# Point mutations in a nanobody against a DUF3768 domain-containing protein

The target was a DUF3768 domain-containing protein from Rhodobacterales, and the binder was a nanobody, numbered sequentially along the chain shown rather than by an antibody scheme.

Target sequence: MTVNALSEPVKLTATMSPLQKNRTLNDHFRKTAKGGIVSISWGIHMLGRAEADTIMKKLGGAEGDSSCDAGSEHDSGEITVNSRRIYWEINYYNKAFDDMSLDSTNPDQTTRFMTLLLDSEL

Starting binder sequence: EVQLVESGGGLVQAGGSLGLSCSASGLTFSVAIVGWYRQAPGKQREFVARITSGGITVYADTVKGRFTISRDNAKNTVYLQMNSLKPEDTAVYYCSSYVPLRGTYWGQGTLVTVSS

Predicted starting complex, target first:
Amino acid sequence: MTVNALSEPVKLTATMSPLQKNRTLNDHFRKTAKGGIVSISWGIHMLGRAEADTIMKKLGGAEGDSSCDAGSEHDSGEITVNSRRIYWEINYYNKAFDDMSLDSTNPDQTTRFMTLLLDSEL
Amino acid sequence: EVQLVESGGGLVQAGGSLGLSCSASGLTFSVAIVGWYRQAPGKQREFVARITSGGITVYADTVKGRFTISRDNAKNTVYLQMNSLKPEDTAVYYCSSYVPLRGTYWGQGTLVTVSS
């Protein structure tokens, strides 16, 4: 029997700025694929499951870490996997998915939506 | 039904400026990721600019520093300000909208002609 480790809860503190809170939530989501919806493009899908899994693994690892600007909330970037440039972005929607979230720092009010595209699919 | 309507196209001299707009209806604009594409005669449609619901922008290398995309969600409108125009910017400019979980919609385009 294989038991996957559960993601640890994201720790947000009262002293964090809104930028620091969003960065923490975005980093956790990018690294774990949990706490939001991940949407991959048709072009990434057509590469096959193994390549898509590799892209997600690299996005959650060191390549993804280095794609984020140090002073940003880490809500977008670009990585290269097997000579393909992959653009990624995180958007903050409300739970009804009919507007932007009123408070992206509150996961109870927010659905994070991460989109991955090949650079050619922009 | 979804409608995207571009306006603001016309004839402008090289070095000049032109502002495009795209009015959207029949979709939840505030969640849409919107962009501009262009197609010159005999060429493939190419990416120009993209803006997410949260204001993240991406530009094609050929327009960086000259073009600015923006949006006004209260007016369901996306804009493209084009400065320092060149003859190679001549194309039909198309507005697009990606609505997560629904799909991509296209306008019919507006012609921009940049004379030398």

All structures and all changes in binding described here were computed; none was measured in an experiment.

## Ser30Tyr

The first round took the starting design as the reference and replaced Ser30, in the binder's first binding loop (CDR1). This small residue hydrogen-bonded to the target's Asp99 and lay against it. Adding Ser30Tyr to the binder was predicted to make binding much weaker, so the reference was unchanged. The variant gave no pose that could be trusted, and its contacts are therefore unknown. A plausible reason is size: the bulky tyrosine ring may not have fitted where serine had sat.

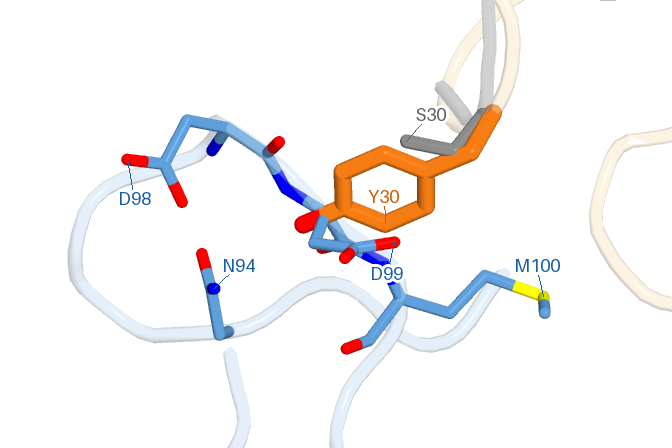
Close-up of Ser30Tyr laid onto the earlier design's pose, with the old side chain in gray, the new one in orange and the target's Asn94, Asp98, Asp99 and Met100 in blue. The close-ups each come from a single predicted structure, whose polar contacts are dashed; the text goes by what most predictions agree on, which may be fewer bonds.

## Ile56Ser

Ile56, in the second binding loop (CDR2), rested against the target's Asp75 and Ser76. Applied to the reference, Ile56Ser was predicted to favor binding strongly, and the variant became the new reference. Ser56 hydrogen-bonded to Asp75, and the whole pose shifted. Binder Ile33 now touched the target's Asn91, the backbone of Ser53 hydrogen-bonded to Asn91, and Thr52 exchanged its hydrogen bond to Asn91 for one to Asp75. The backbone hydrogen bond from Val31 to Tyr93 was lost. A small polar side chain probably suits acidic Asp75 better than a greasy one, although the shift makes its own share of the gain uncertain.

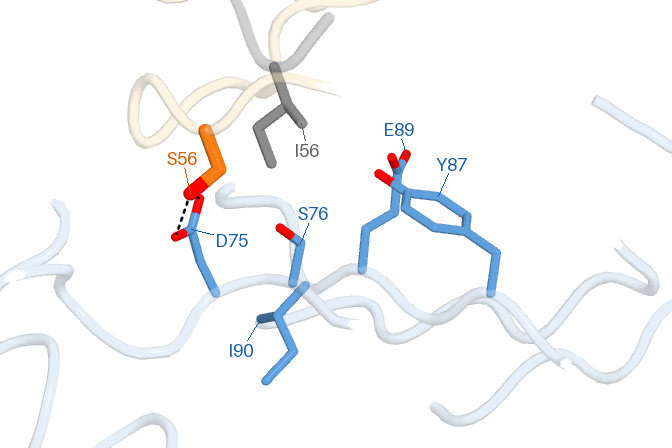
Close-up of Ile56Ser with the target's Asp75, Ser76, Tyr87, Glu89 and Ile90.

## Leu27Asn

Leu27, in CDR1, made no steady contact with the target. With Leu27Asn in place, binding would probably be compromised, according to the prediction, and the reference was kept. Asn27 made no steady contact either. Elsewhere, the hydrogen bond from the Ser53 side chain to the backbone of the target's Tyr92 disappeared, as did the salt bridge between binder Asp61 and target Arg85. These losses are consistent with the poorer result, but the contacts do not show how a change at position 27 would cause them.

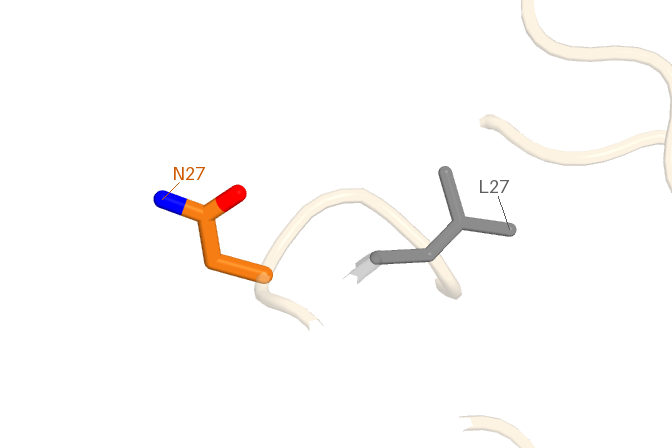
Close-up of Leu27Asn, with the old binder laid onto the new pose and no target residue close enough to be drawn.

## Gly54Phe

Gly54, in CDR2, made only slight contact with the target's Glu73, Asp75 and Tyr92. With Gly54Phe, binding to the target was predicted to be far poorer, and the mutation was not carried forward. No dependable pose was obtained. Glycine has no side chain, so the likely difficulty is finding room for a large aromatic ring at this close approach.

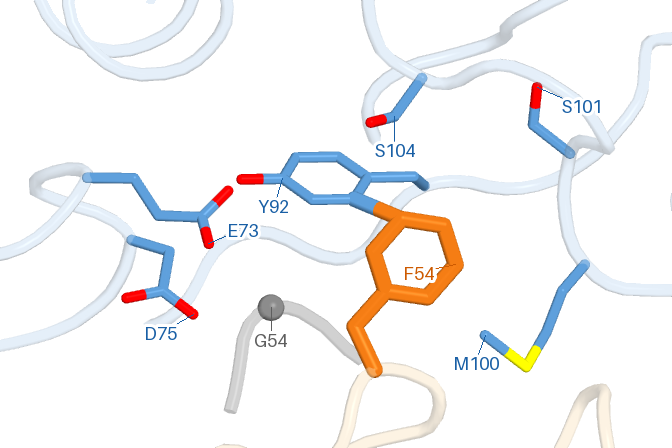
Close-up of Gly54Phe with the target's Glu73, Asp75, Tyr92, Met100, Ser101 and Ser104.

## Ser56Asp

This round returned to position 56, where the reference's Ser56 hydrogen-bonded to the target's Asp75. Relative to the reference, the predicted target affinity of the Ser56Asp variant was far lower, and Ser56 was retained. The pose was again too uncertain to interpret. Charge offers a simple explanation: aspartate would bring a second negative group towards Asp75.

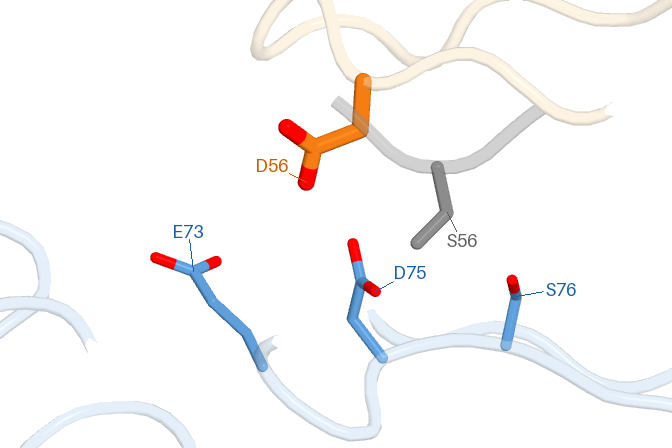
Close-up of Ser56Asp with the target's Glu73, Asp75 and Ser76.

## Tyr98Arg

Tyr98, in the third binding loop (CDR3), lightly touched the target's Tyr93. Adding Tyr98Arg to the binder was predicted to make binding much weaker, and the reference stood. The variant had no reliable pose, so its contacts cannot account for the result. The loss of an aromatic ring beside Tyr93 may have contributed.

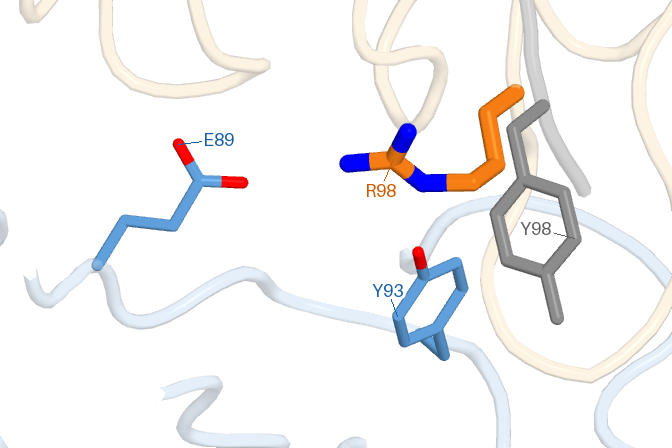
Close-up of Tyr98Arg laid onto the earlier design's pose, with the target's Glu89 and Tyr93.

## Ile33Pro

Ile33, in CDR1, lay against the target's Asn91 and Tyr93. Applied to the reference, Ile33Pro was predicted to favor binding, and it was carried forward alongside Ile56Ser. Pro33 kept the contact with Asn91 but gave up the one with Tyr93, and the salt bridge between binder Asp61 and target Arg85 was also lost. The listed contacts became poorer rather than richer, so they do not explain the gain.

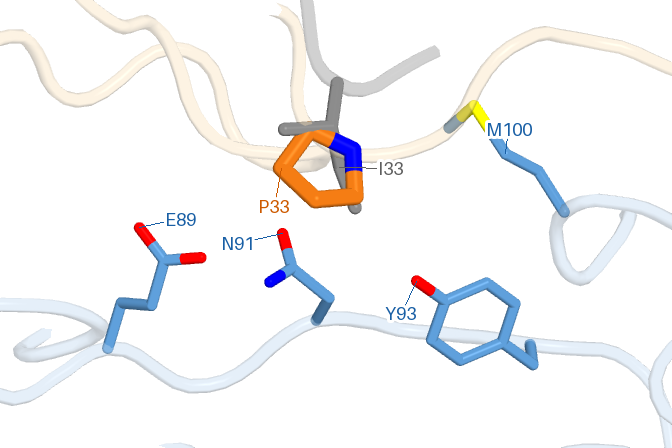
Close-up of Ile33Pro with the target's Glu89, Asn91, Tyr93 and Met100.

## Pro100Arg

Pro100, in CDR3, sat against three aromatic residues of the target: Tyr93, Phe97 and Phe113. If Pro100Arg were made, binding would probably be compromised, by the prediction, and the reference remained as it was. Arg100 still touched Phe97 and Phe113 but no longer Tyr93, and binder Ala32 lost its own contact with Tyr93. In return, Thr28 hydrogen-bonded to Asp99, and both Thr28 and Val31 reached Met100. These new contacts evidently did not compensate, perhaps because a charged side chain is less at home than proline among aromatic rings.

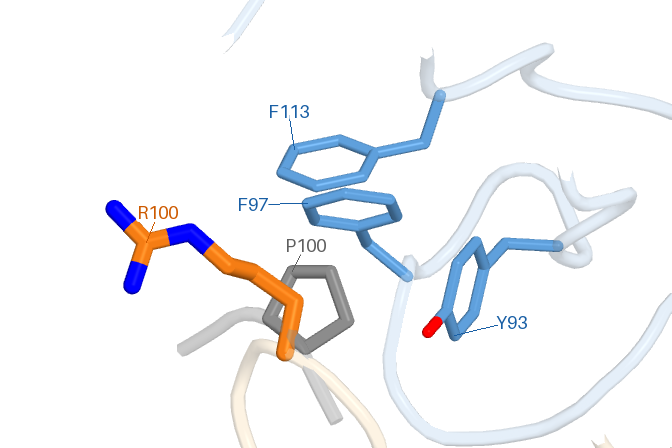
Close-up of Pro100Arg with the target's Tyr93, Phe97 and Phe113.

## Gly54Ser

Position 54 was tested again with a much smaller replacement. The glycine still only grazed the target's Glu73, Asp75 and Tyr92. With Gly54Ser, binding to the target was predicted to be poorer, and Gly54 was kept. Ser54 did hydrogen-bond to Asp75, so the contacts alone do not explain the loss. Even a small side chain may be unwelcome here.

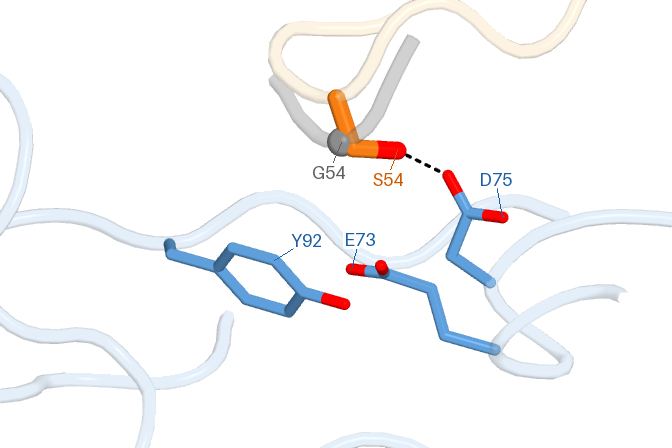
Close-up of Gly54Ser with the target's Glu73, Asp75 and Tyr92.

## Arg50Asn

Arg50, in CDR2, formed a salt bridge with the target's Glu89. Relative to the reference, the Arg50Asn variant had a far lower predicted affinity for the target, and it was set aside. No trustworthy pose was found. Asparagine is polar but uncharged, so it could not replace the salt bridge, and this is the likeliest reason for the loss.

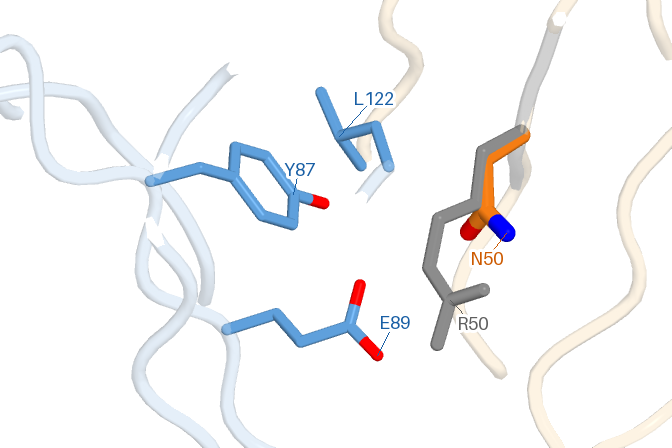
Close-up of Arg50Asn laid onto the earlier design's pose, with the target's Tyr87, Glu89 and Leu122.

## Ser56Glu

Ser56 still hydrogen-bonded to the target's Asp75 when glutamate was tried in its place. Adding Ser56Glu to the binder was predicted to make binding much weaker, and the serine stayed. The pose could not be relied on. As glutamate is negatively charged, repulsion from Asp75 is again a reasonable inference.

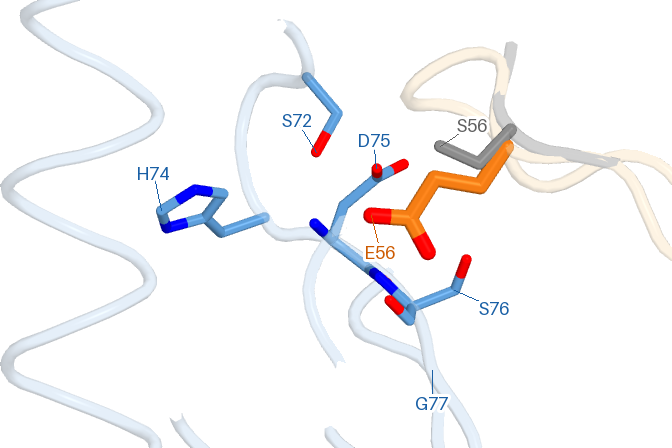
Close-up of Ser56Glu laid onto the earlier design's pose, with the target's Ser72, His74, Asp75, Ser76 and Gly77.

## Arg50Lys

This round changed Arg50, the partner of the target's Glu89, to the other long, positively charged residue. Applied to the reference, Arg50Lys was predicted to favor binding, and it joined Ile56Ser and Ile33Pro in the new reference. Lys50 kept the salt bridge and also lay against Glu89, while binder Ala32 gained contact with Met100. One feature was less favorable: binder Lys64 came close to the target's Arg85, which carries the same charge. Retaining a positive charge opposite Glu89 fits the result, but charge alone does not say why lysine should surpass arginine.

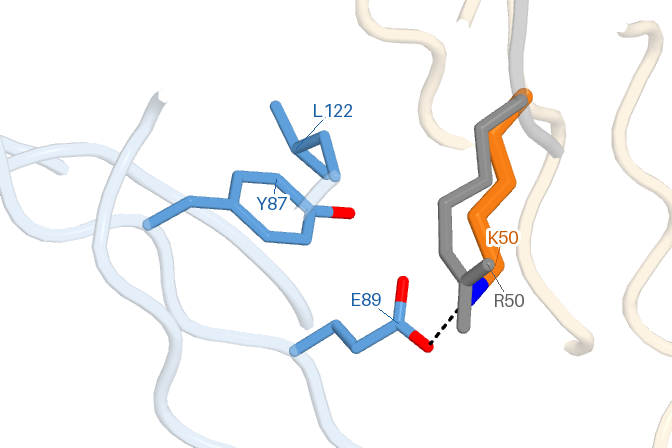
Close-up of Arg50Lys with the target's Tyr87, Glu89 and Leu122.

## Ser56Glu with Lys50 in place

The same glutamate mutation was then made in the updated reference, where Ser56 kept its hydrogen bond to the target's Asp75. Binding would probably be severely compromised, by the prediction, and the reference did not change. This time the contacts could be described. Glu56 hydrogen-bonded to Ser72 and lay against Ser72, Asp75 and Ser76, but its negative charge sat near both Asp69 and Asp75. Repulsion between like charges probably outweighed the new contacts.

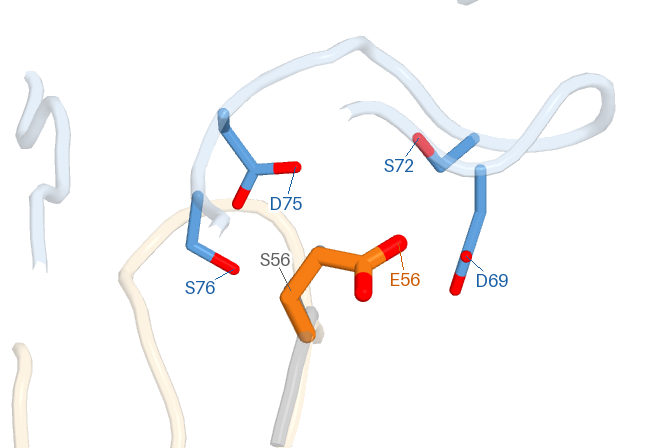
Close-up of Ser56Glu in the updated reference, with the target's Asp69, Ser72, Asp75 and Ser76.

## Leu101Gly

Leu101, in CDR3, shared a backbone-to-backbone hydrogen bond with the target's Phe97 and also lay against that residue. With Leu101Gly, binding to the target was predicted to be comparable, and the mutation was not adopted. Gly101 preserved the backbone hydrogen bond but lost the side-chain contact, while binder Val99 gained one with Tyr93. The leucine side chain may therefore add little that is not supplied by the backbone or made up nearby.

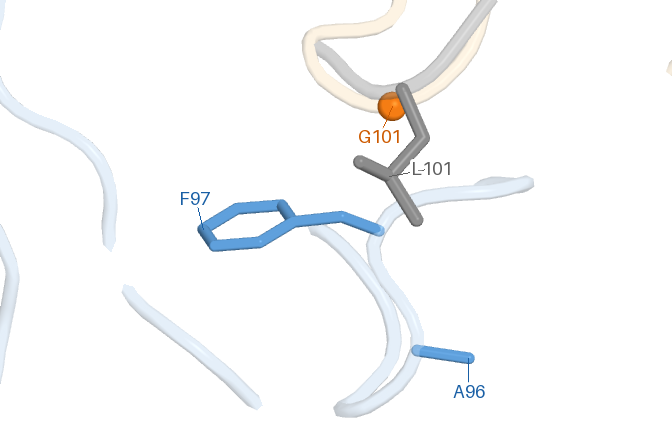
Close-up of Leu101Gly with the target's Ala96 and Phe97.

## Gly54Leu

A third replacement at position 54 put leucine where glycine had lightly met the target's Glu73, Asp75 and Tyr92. Relative to the reference, the predicted affinity of the Gly54Leu variant was far lower, and glycine was kept. Leu54 made fuller contact with those three residues and with Asn22, but the hydrogen bond from the Ser53 side chain to the backbone of Tyr92 was lost. A bulky, greasy side chain is probably a poor match for these largely polar and acidic surroundings.

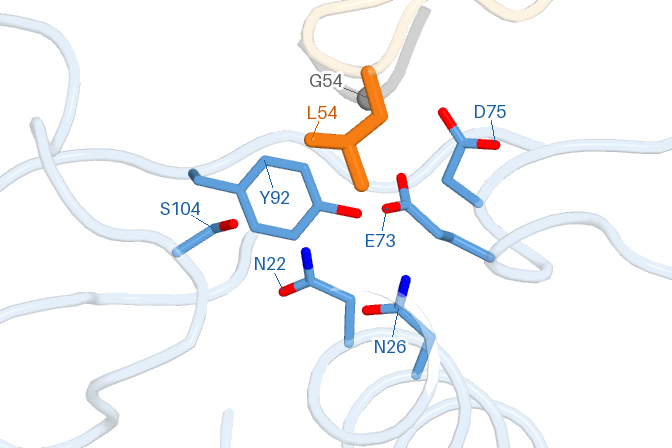
Close-up of Gly54Leu with the target's Asn22, Asn26, Glu73, Asp75, Tyr92 and Ser104.

## Leu27Ile

In the current reference, unlike the earlier one, Leu27 lay against the target's Asp99. Adding Leu27Ile to the binder was predicted to make binding weaker, and the leucine was retained. Ile27 had no steady contact with the target. The two side chains are equally greasy and alike in size, so the lost contact with Asp99 is the only visible clue, and a modest one.

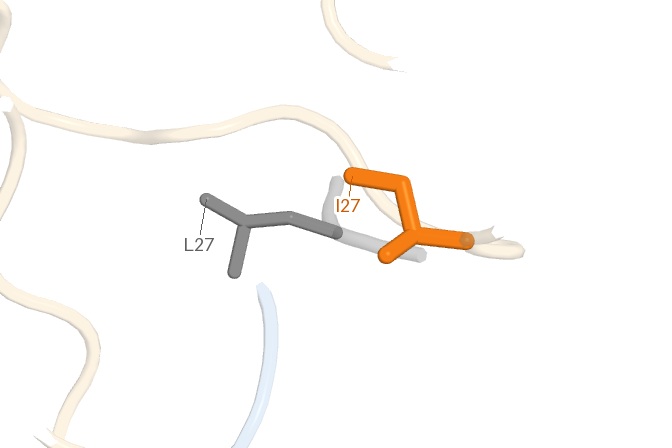
Close-up of Leu27Ile, with the old binder laid onto the new pose and no target residue close enough to be drawn.

## Thr52Ile

Thr52, in CDR2, hydrogen-bonded to the target's Asp75 and rested against Glu89. Applied to the reference, Thr52Ile was predicted to be binding-neutral, and threonine stayed. Ile52 could not make the hydrogen bond, but it touched both Asp75 and Glu89, and binder Val99 gained contact with Tyr93. These contacts may have offset the lost hydrogen bond.

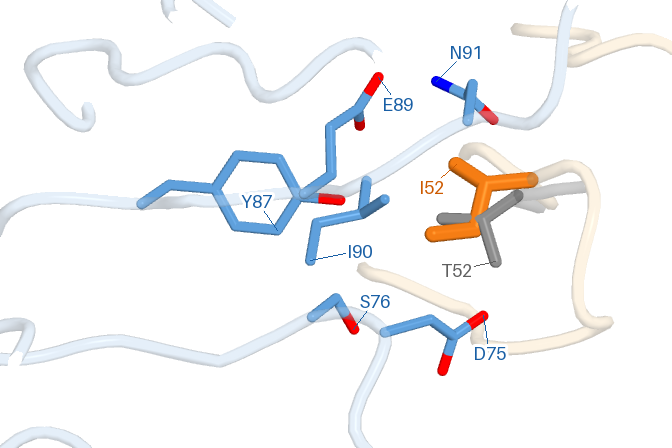
Close-up of Thr52Ile with the target's Asp75, Ser76, Tyr87, Glu89, Ile90 and Asn91.

## Ser53Asp

Ser53, in CDR2, was closely engaged with the target. Its backbone and side chain both hydrogen-bonded to Asn91, its side chain also hydrogen-bonded to the backbone of Tyr92, and it lay against both residues. With Ser53Asp, binding would probably be compromised, according to the prediction, and the reference was kept. Asp53 retained the side-chain hydrogen bonds but lost the backbone one to Asn91, and Pro33 lost its contact with Asn91. Gains appeared elsewhere: a backbone hydrogen bond from Gly54 to Asp75 and a salt bridge from Arg102 to Asp99. The likely cost was a new negative charge close to the target's Glu89.

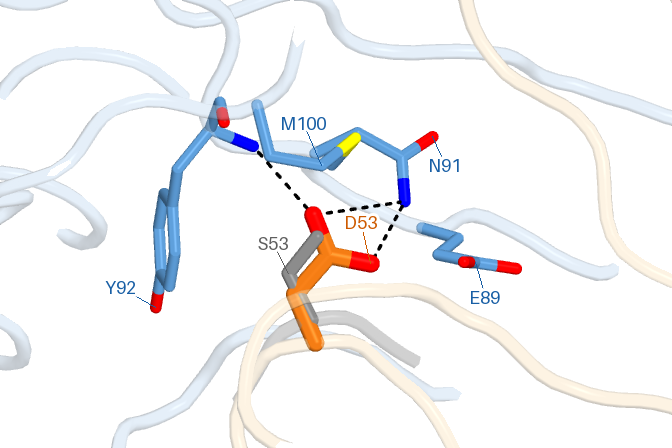
Close-up of Ser53Asp with the target's Glu89, Asn91, Tyr92 and Met100.

## Leu27Val

Leu27 still lay against the target's Asp99 when valine replaced it. With Leu27Val, binding to the target was predicted to be comparable, and the reference was unchanged. Val27 kept only a faint contact with Asp99, while binder Val99 gained one with Tyr93. The slightly smaller greasy side chain seems to have been tolerated, perhaps helped by that second contact.

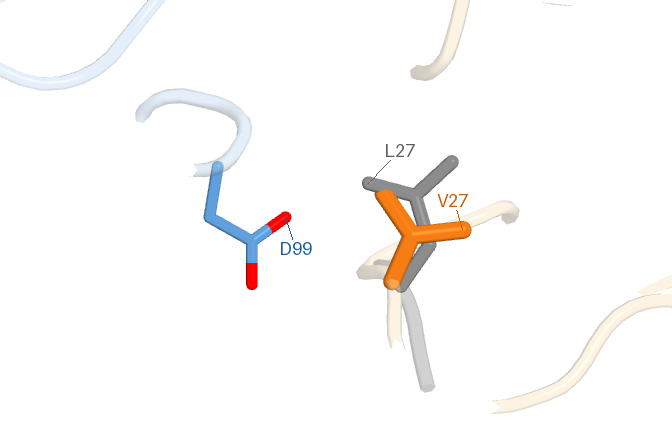
Close-up of Leu27Val with the target's Asp99.

## The final design

The best design carried three mutations, Ile56Ser, Ile33Pro and Arg50Lys, and its predicted binding was far stronger than that of the starting design.

Final binder sequence: EVQLVESGGGLVQAGGSLGLSCSASGLTFSVAPVGWYRQAPGKQREFVAKITSGGSTVYADTVKGRFTISRDNAKNTVYLQMNSLKPEDTAVYYCSSYVPLRGTYWGQGTLVTVSS

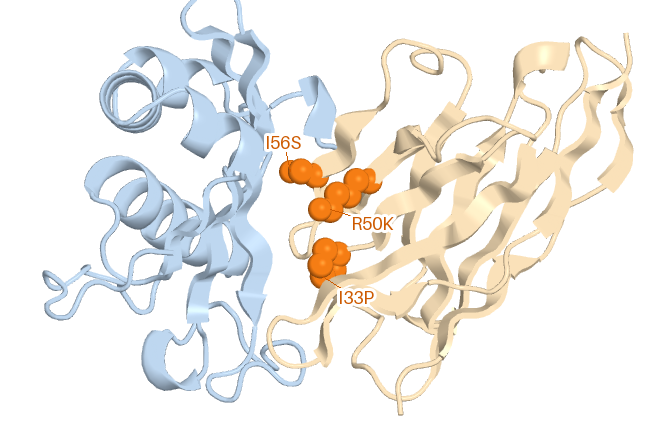
The whole final complex, with the target in pale blue, the binder in pale orange and the side chains that differ from the start as orange spheres.

## What this target wants from a binder

The predictions favor a CDR2 matched to an acidic surface. Position 50 needs a long, positively charged side chain facing Glu89; lysine was preferred to arginine, and uncharged asparagine did badly. Position 56 favors small, polar serine beside Asp75. Aspartate and glutamate should be avoided there, and isoleucine was also much poorer, though its replacement came with a shift in pose. Position 53 likewise favors serine, which hydrogen-bonds to Asn91 and Tyr92, over an acid near Glu89. Position 54 is best left as glycine, since serine, leucine and phenylalanine were all predicted to weaken binding. Position 52 accepted either threonine or isoleucine.

In CDR3, Pro100 suits the aromatic group of Tyr93, Phe97 and Phe113 better than arginine does, and Tyr98 is also better not exchanged for arginine. Position 101 is more forgiving, provided its backbone can still hydrogen-bond to Phe97.

In CDR1, proline was preferred to isoleucine at position 33, for reasons the contacts do not reveal. Position 30 should not take a tyrosine. Position 27 tolerated leucine or valine, while isoleucine and, in an earlier reference, asparagine were poorer. Tyr37 and Phe47, which rest on the target's Leu122, and Val58, which rests on Tyr87, were never varied, so their importance remains open.